A leucine in a loop of nitrogen regulatory protein P-II lies where both helices of a designed minibinder meet the target. Around it are prolines, valines and aromatic rings, interspersed with charged side chains.

The target sequence: MKKIEAIIKPFKLDEVKEALQAAGLQGITVTEAKGFGRQKGHTELYRGAEYVVDFLPKVKIEIVLADESVDRAVEAIRKAAQTGRIGDGKIFVSNVEGAIRIRTGETGLDAI

The starting binder, 83 residues long: GYLSEEKAMELLYNLMLAMMYEVTEKMYDDFVEFNVEIIELAGRITAREVKRRFYGRFGERVAKMSEKVRRSLEEVFEEFINQ

Backbone model:
């Protein structure tokens, strides 16, 4: 199992949700994300649109998937979230060692 | 009083946070340009003047947003104006 975390521009949220649904993928969690993820050397000054965009609020989308669905999900998110301008965001993929559905106690792939 | 750079950035962040789910791509890009302009004026601009410029540029688009968002935007400005 993998977890996908996508940091995207807020106005792309609906398009990403629709693309994932069209790809047959559901179970999306959405959170507000603050712009603290930029690695800046202290030599870079407050300048221009790139700096501003890094500090504006973002939306984080999370979804947990079977391994074989990851490429489909990543492509759907990337295409839907893309503007071609700075600040389009990033997609992170990580391993998930376990999942448990609270309602039923189902585990692993049966829990997602 | 005049906004420090840090306070100007905090104000602009809170404005986007209030409206983030209802902005269009065009408004988002225009707001990024607005941020650049206001940050360049840090130390020389008041929160009241930022409010005037914000509504001058975005007022028609903000009027189409939900009442909840419009109220949140006013609260953000009031907080910074009354500091």
């Amino acid at each position: 199992m993998k977890k996908i975390e996508a940091i995207i521009k807020p106005f792309k949220l609906d398009e990403v949700k629709e693309a994932l649904q069209a790809a047959g993928l559901q179970g999306i969690t959405v959170t507000e994300a603050k712009g603290f993820g930029r690695q800046k050397g202290h030599t870079e000054l407050y300048r221009g649109a790139e700096y501003v965009v890094d500090f504006l609020p973002k939306v984080k989308i999370e979804i947990v998937l079977a391994d074989e669905s990851v490429d489909r999900a990543v492509e759907a998110i990337r295409k839907a979230a893309q503007t071609g301008r700075i600040g389009d965001g990033k997609i992170f993929v990580s391993n998930v060692e376990g999942a448990i559905r609270i309602r039923t106690g189902e585990t692993g792939l049966d829990a997602i | 009083g005049y906004l420090s750079e840090e306070k100007a950035m905090e104000l602009l962040y809170n404005l986007m946070l209030a409206m983030m789910y209802e902005v269009t791509e065009k408004m988002y890009d225009d707001f990024v340009e607005f941020n650049v302009e206001i940050i360049e004026l840090a130390g020389r601009i008041t929160a009241r003047e930022v409010k005037r410029r914000f509504y001058g540029r975005f007022g028609e688009r903000v009027a189409k947003m939900s009442e909840k968002v419009r109220r949140s935007l006013e609260e953000v400005f009031e907080e910074f104006i009354n500091q």

That leucine is target L56. Each variant below mutates the binder and is compared with the incumbent, the best design so far. All structures and changes in binding are computed, and none has been measured.

## Variant 1: Y21->N

Binder Y21, in the loop between the helices, rests against target L13, E32 and V59. With asparagine, computed binding is essentially unchanged, and the starting design remains the incumbent. N21 hydrogen-bonds to target E32, which may compensate for the lost ring.

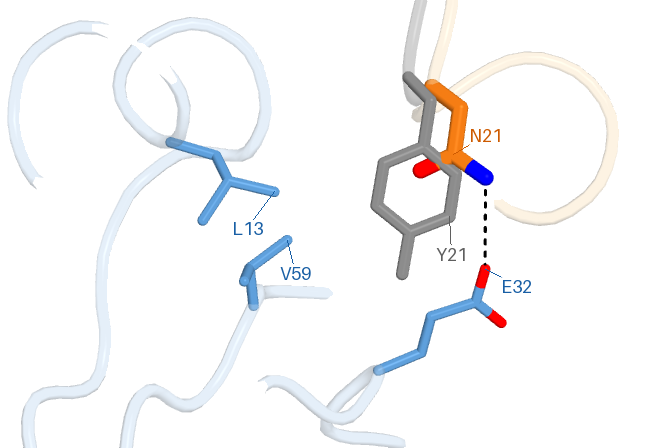
Y21->N near target L13, E32 and V59, with the old side chain gray, the new one orange and target residues blue. Here and below, any dashes link polar atoms that lie close in one sampled model; a bond that most other predictions lack is treated as absent in the text.

## Variant 2: M16->I

In helix 1, binder M16 lies across target L56 and P57. Isoleucine is strongly disfavored by the calculation. It reaches only P57, and binder Y13 and F31 also lose L56. A shorter, branched side chain probably cannot fill the space that flexible methionine occupies.

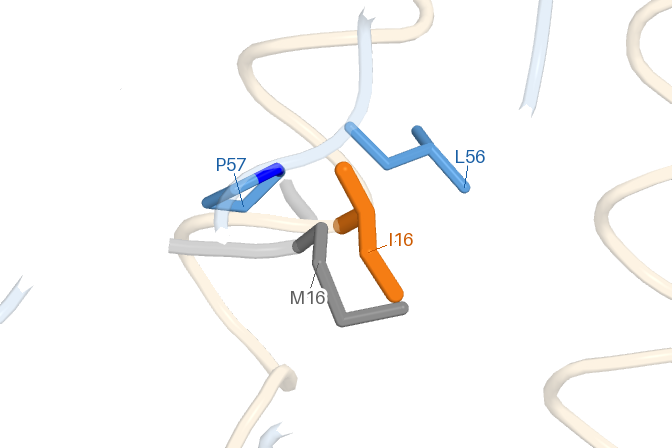
M16->I beside target L56 and P57.

## Variant 3: N35->L

Binder N35, in helix 2, touches target V52. Leucine makes no appreciable difference to predicted binding and is not kept. L35 meets target V52 and L56, and binder V36 gains V52, but the added nonpolar contact brings no evident benefit.

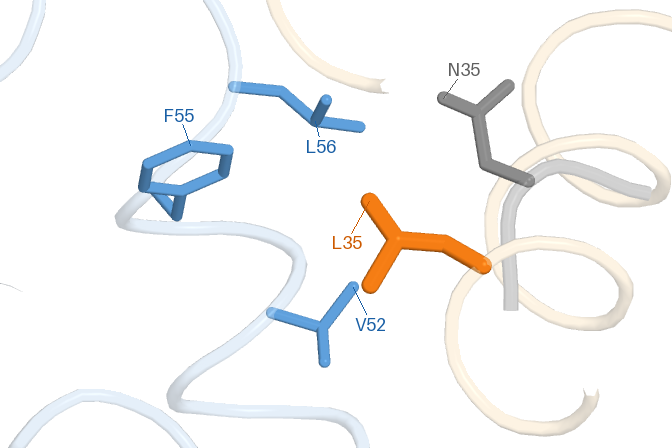
N35->L with target V52, F55 and L56.

## Variant 4: D30->E

Binder D30, also in helix 2, has no lasting contact with the target. The calculation is indifferent to glutamate, so aspartate stays. E30 likewise finds no partner, and it carries the same charge.

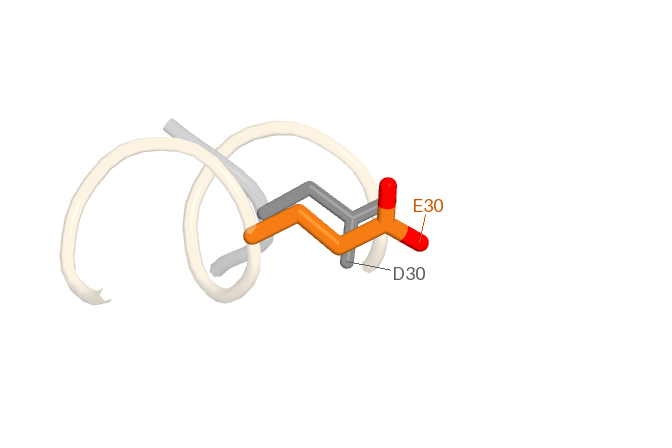
D30->E, with no target residue close enough to draw.

## Variant 5: L17->V

Binder L17 leans on target P57 from helix 1. Computed binding holds level with valine, and the incumbent stands. V17 still touches the proline, suggesting that leucine's extra length adds little.

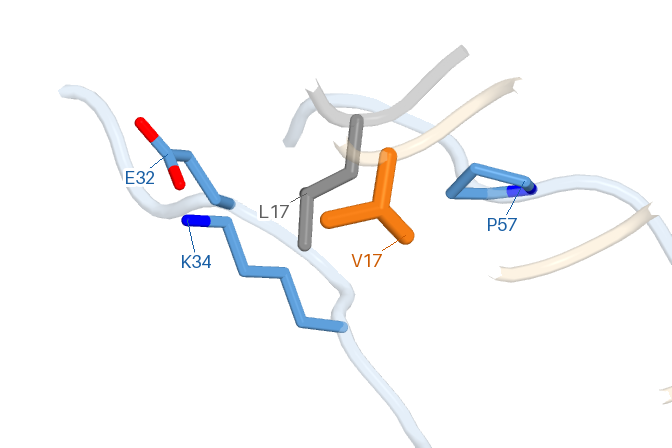
L17->V near target E32, K34 and P57.

## Variant 6: E25->S

Early in helix 2, binder E25 contacts target F11 and T83. Serine is predicted to boost binding, and this variant becomes the incumbent.

S25 keeps only F11, and binder F31 loses target L56, but the binder's loop engages more fully. M20 forms a backbone-to-backbone hydrogen bond with target F11, Y21 reaches target P10, and V23 meets F11. The smaller side chain plausibly lets the loop settle against the target.

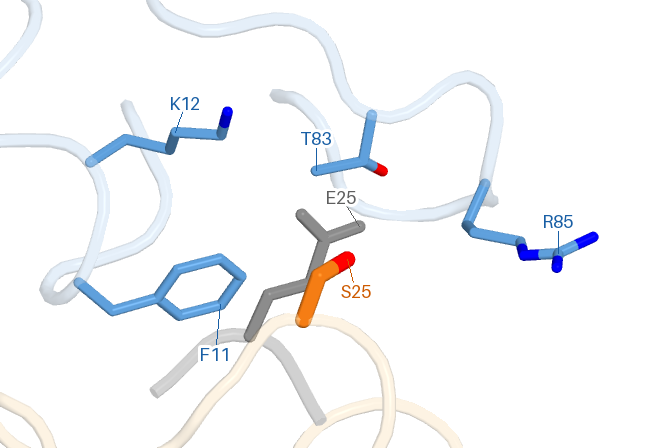
E25->S among target F11, K12, T83 and R85.

## Variant 7: M9->P

Binder M9, in helix 1, now sits among the rings of target F36, Y51 and F55. With proline, computed binding goes down. P9 trades those partners for target Y46, which binder I39 also touches. Proline's short reach and its tendency to distort helices may both contribute.

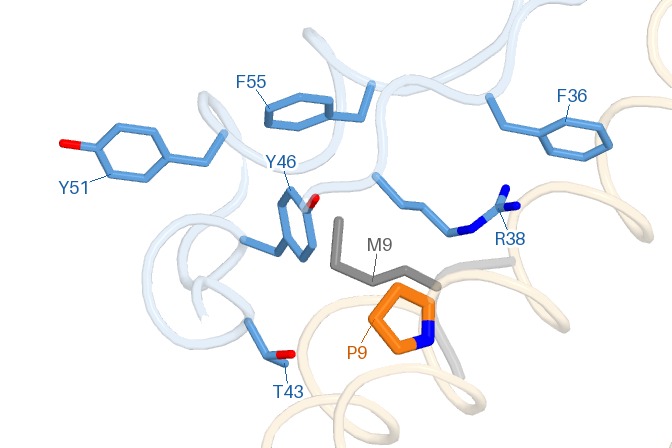
M9->P with target F36, Y46, Y51, F55 and their neighbors.

## Variant 8: L17->R

Binder L17 still has target P57 as its partner. Arginine is favored by the calculation and joins S25 in the incumbent. R17 exchanges the proline contact for a salt bridge with target E32, while binder I39 picks up target R47. Since valine changed little here, the likely advantage is a polar partner for the glutamate.

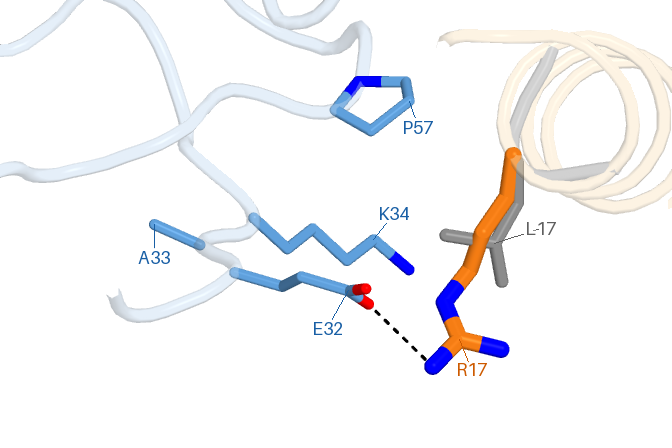
L17->R beside target E32, A33, K34 and P57.

## Variant 9: D29->N

In helix 2, binder D29 lies against target R85 and forms a salt bridge with it. Asparagine leaves predicted binding about where it was and is not adopted. The neutral amide only grazes R85. The bridge may be worth little, as is common for ion pairs that compete with water.

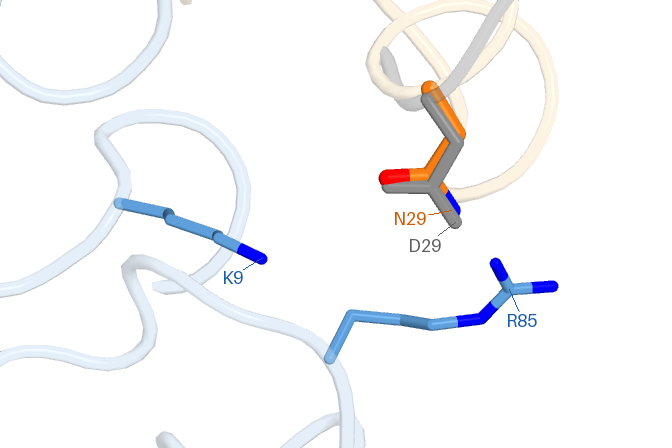
D29->N near target K9 and R85.

## Variant 10: N35->S

Binder N35 contacts target V52, as at the start. Computed binding goes up with serine, which is carried forward alongside R17 and S25. S35 retains V52, binder F31 regains target L56, and binder I39 meets target Y51. A small residue here may let neighboring turns of helix 2 fit more closely.

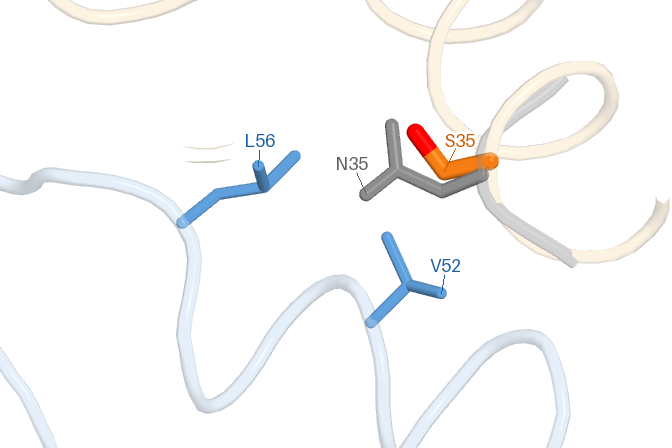
N35->S next to target V52 and L56.

## Variant 11: Y28->E

From helix 2, binder Y28 spans target K9, F11 and L56. Glutamate is predicted to diminish binding. E28 keeps K9 and F11 and forms a salt bridge with the lysine, but it misses L56, and binder E5 and I39 lose target Y51. The ion pair apparently cannot repay the loss of a broad aromatic surface.

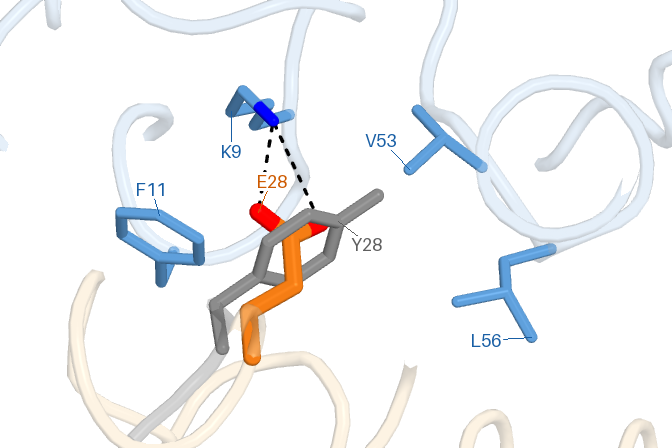
Y28->E with target K9, F11, V53 and L56.

## Variant 12: V23->F

Binder V23, in the loop, touches target F11. The calculation disfavors phenylalanine. F23 still meets F11 and binder V36 gains target V52, but binder Y28 parts from target L56. The larger side chain may be disturbing the fit nearby.

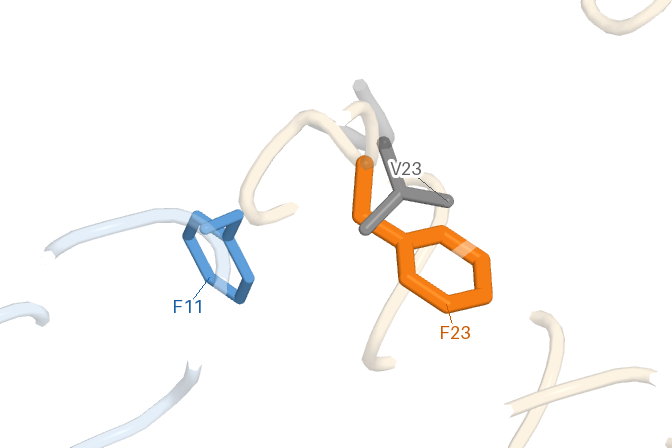
V23->F beside target F11.

## Variant 13: S35->L

Binder S35 sits against target V52. Replacing it with leucine sends computed binding down. L35 adds target L56, but binder E5 and M9 lose target Y51, and binder Y21 swaps target L13 for a hydrogen bond to target E32. Leucine earlier matched asparagine, and serine outperforms both, so small size seems to matter more here than added contact.

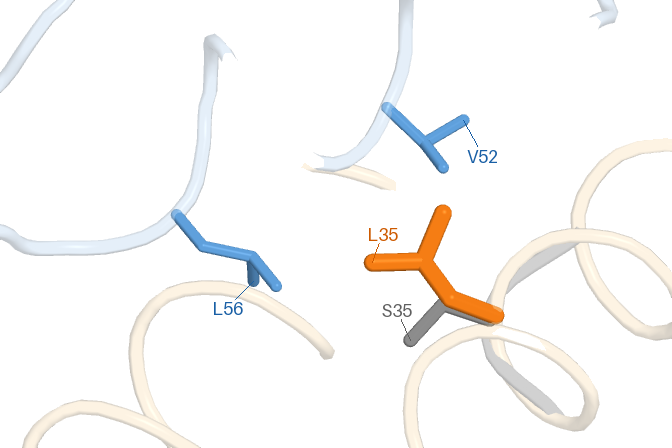
S35->L with target V52 and L56.

## Variant 14: F31->Y

Binder F31 reaches target L56 from helix 2. Tyrosine is neither favored nor disfavored by the calculation, and phenylalanine stays. Y31 keeps the same contact, and its hydroxyl finds no steady partner on the target.

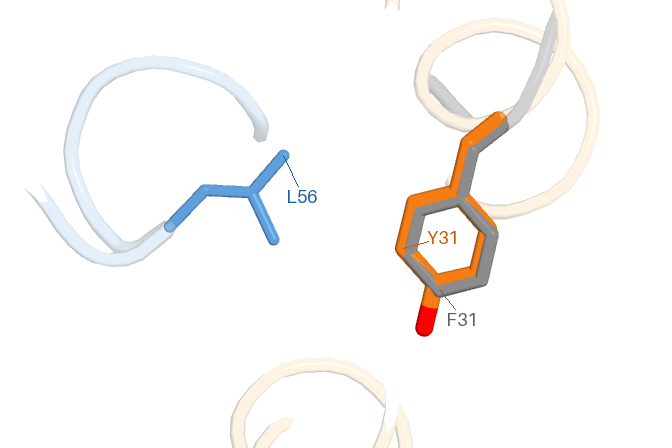
F31->Y next to target L56.

## Variant 15: R17->H

Binder R17 is salt-bridged to target E32. Predicted binding is much the same with histidine, so the incumbent keeps arginine. H17 hydrogen-bonds to E32 and restores contact with target P57. Together these appear to stand in for the salt bridge.

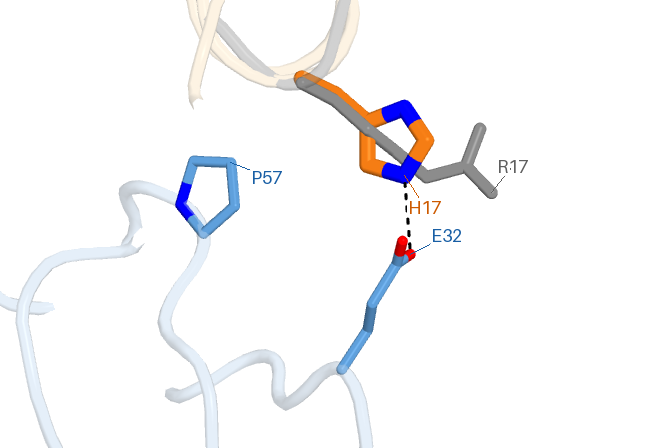
R17->H near target E32 and P57.

## Variant 16: V32->K

In helix 2, binder V32 nestles among target A49, V52 and V53. With lysine, computed binding goes down sharply. K32 merely brushes target V52, V53, L56 and I86. Binder M16 and Y28 lose L56, and binder E5 loses its hydrogen bond to target Y51. A long, charged side chain on this nonpolar patch probably pries the surfaces apart.

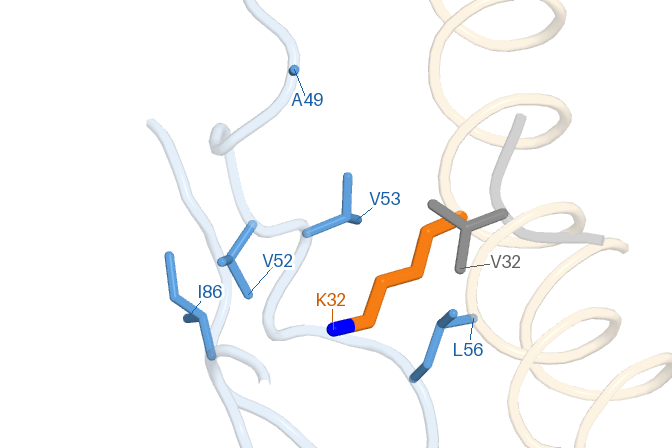
V32->K among target A49, V52, V53, L56 and I86.

## Variant 17: Y21->K

Binder Y21 now covers target P10, L13 and V59. Lysine is predicted to diminish binding. K21 makes no stable contact, and the backbone bond between binder M20 and target F11 disappears. Binder Y13 also loses target F55, and binder M16 loses target L56. Asparagine, tolerated in the starting design, offered a hydrogen bond in place of the ring, whereas lysine seems to offer nothing.

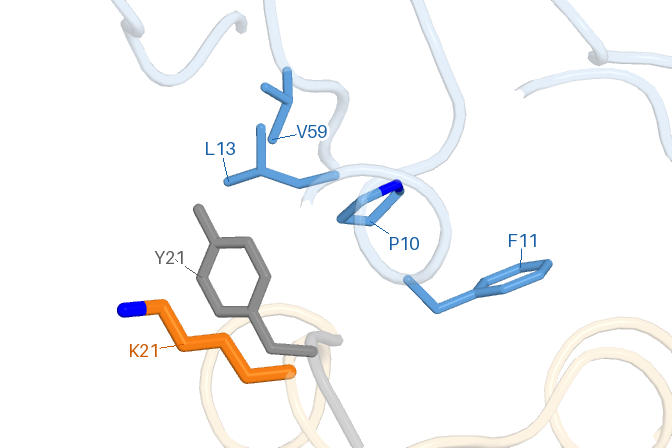
Y21->K with target P10, F11, L13 and V59.

## Variant 18: M9->K

In the incumbent, binder M9 lies against target Y51 and F55. Lysine is heavily disfavored by the calculation. It retains only F55, and along helix 1, binder E5, Y13 and M16 lose target Y51, F55 and L56, respectively. Binder V32 and V36 gain target E44, and V36 also meets target Y46, suggesting a rearranged interface. Taken with the proline result, this implies that the target's rings prefer a long, nonpolar partner.

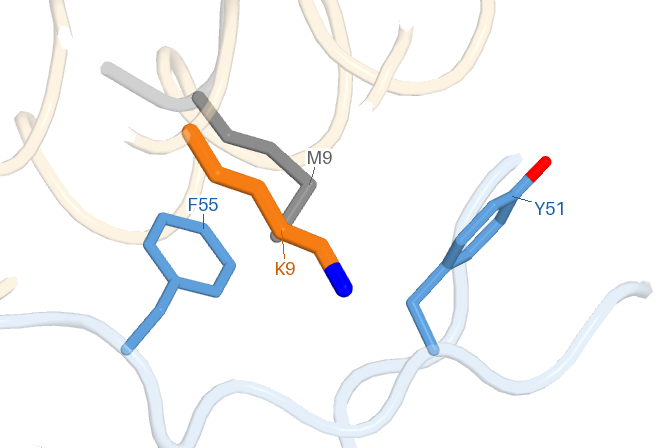
M9->K beside target Y51 and F55.

## What the target asks of a binder

The best design is that of variant 10, L17->R + E25->S + N35->S, and its predicted binding is far better than that of the starting design.

Its sequence: GYLSEEKAMELLYNLMRAMMYEVTSKMYDDFVEFSVEIIELAGRITAREVKRRFYGRFGERVAKMSEKVRRSLEEVFEEFINQ

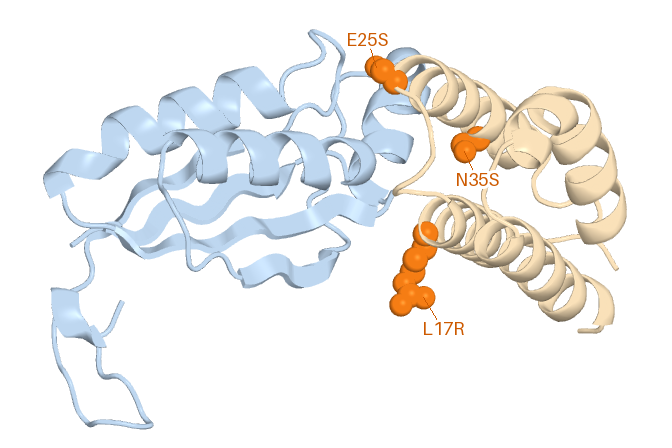
The final complex, with the target pale blue, the binder pale orange and the side chains of L17->R + E25->S + N35->S as orange spheres.

The predictions favor a nonpolar core fitted around target L56 and P57. On the binder, this means flexible methionine at 16 and an aromatic ring at 28, with a compact hydrophobic residue at 32 against target A49, V52 and V53, and a long one at 9 against target Y51 and F55. Either phenylalanine or tyrosine serves at 31. Binder Y13 and M20 also line this surface, though neither is tested by mutation.

Around that core, the calculation favors small side chains: serine at binder positions 25 and 35, and valine over phenylalanine at 23. These seem to leave room for their neighbors to engage, including the loop backbone at target F11. Binder position 17 does best with a polar partner for target E32, either arginine or histidine. Tyrosine suits 21, where asparagine is also tolerated in the starting design, and the charge at 29 appears dispensable.

The predictions argue against lysine at binder positions 9, 21 and 32, glutamate at 28, proline at 9 and isoleucine at 16. A new salt bridge or an extra nonpolar contact is no assurance of better computed binding, particularly when the binder loses contacts with target L56 or Y51 along the way.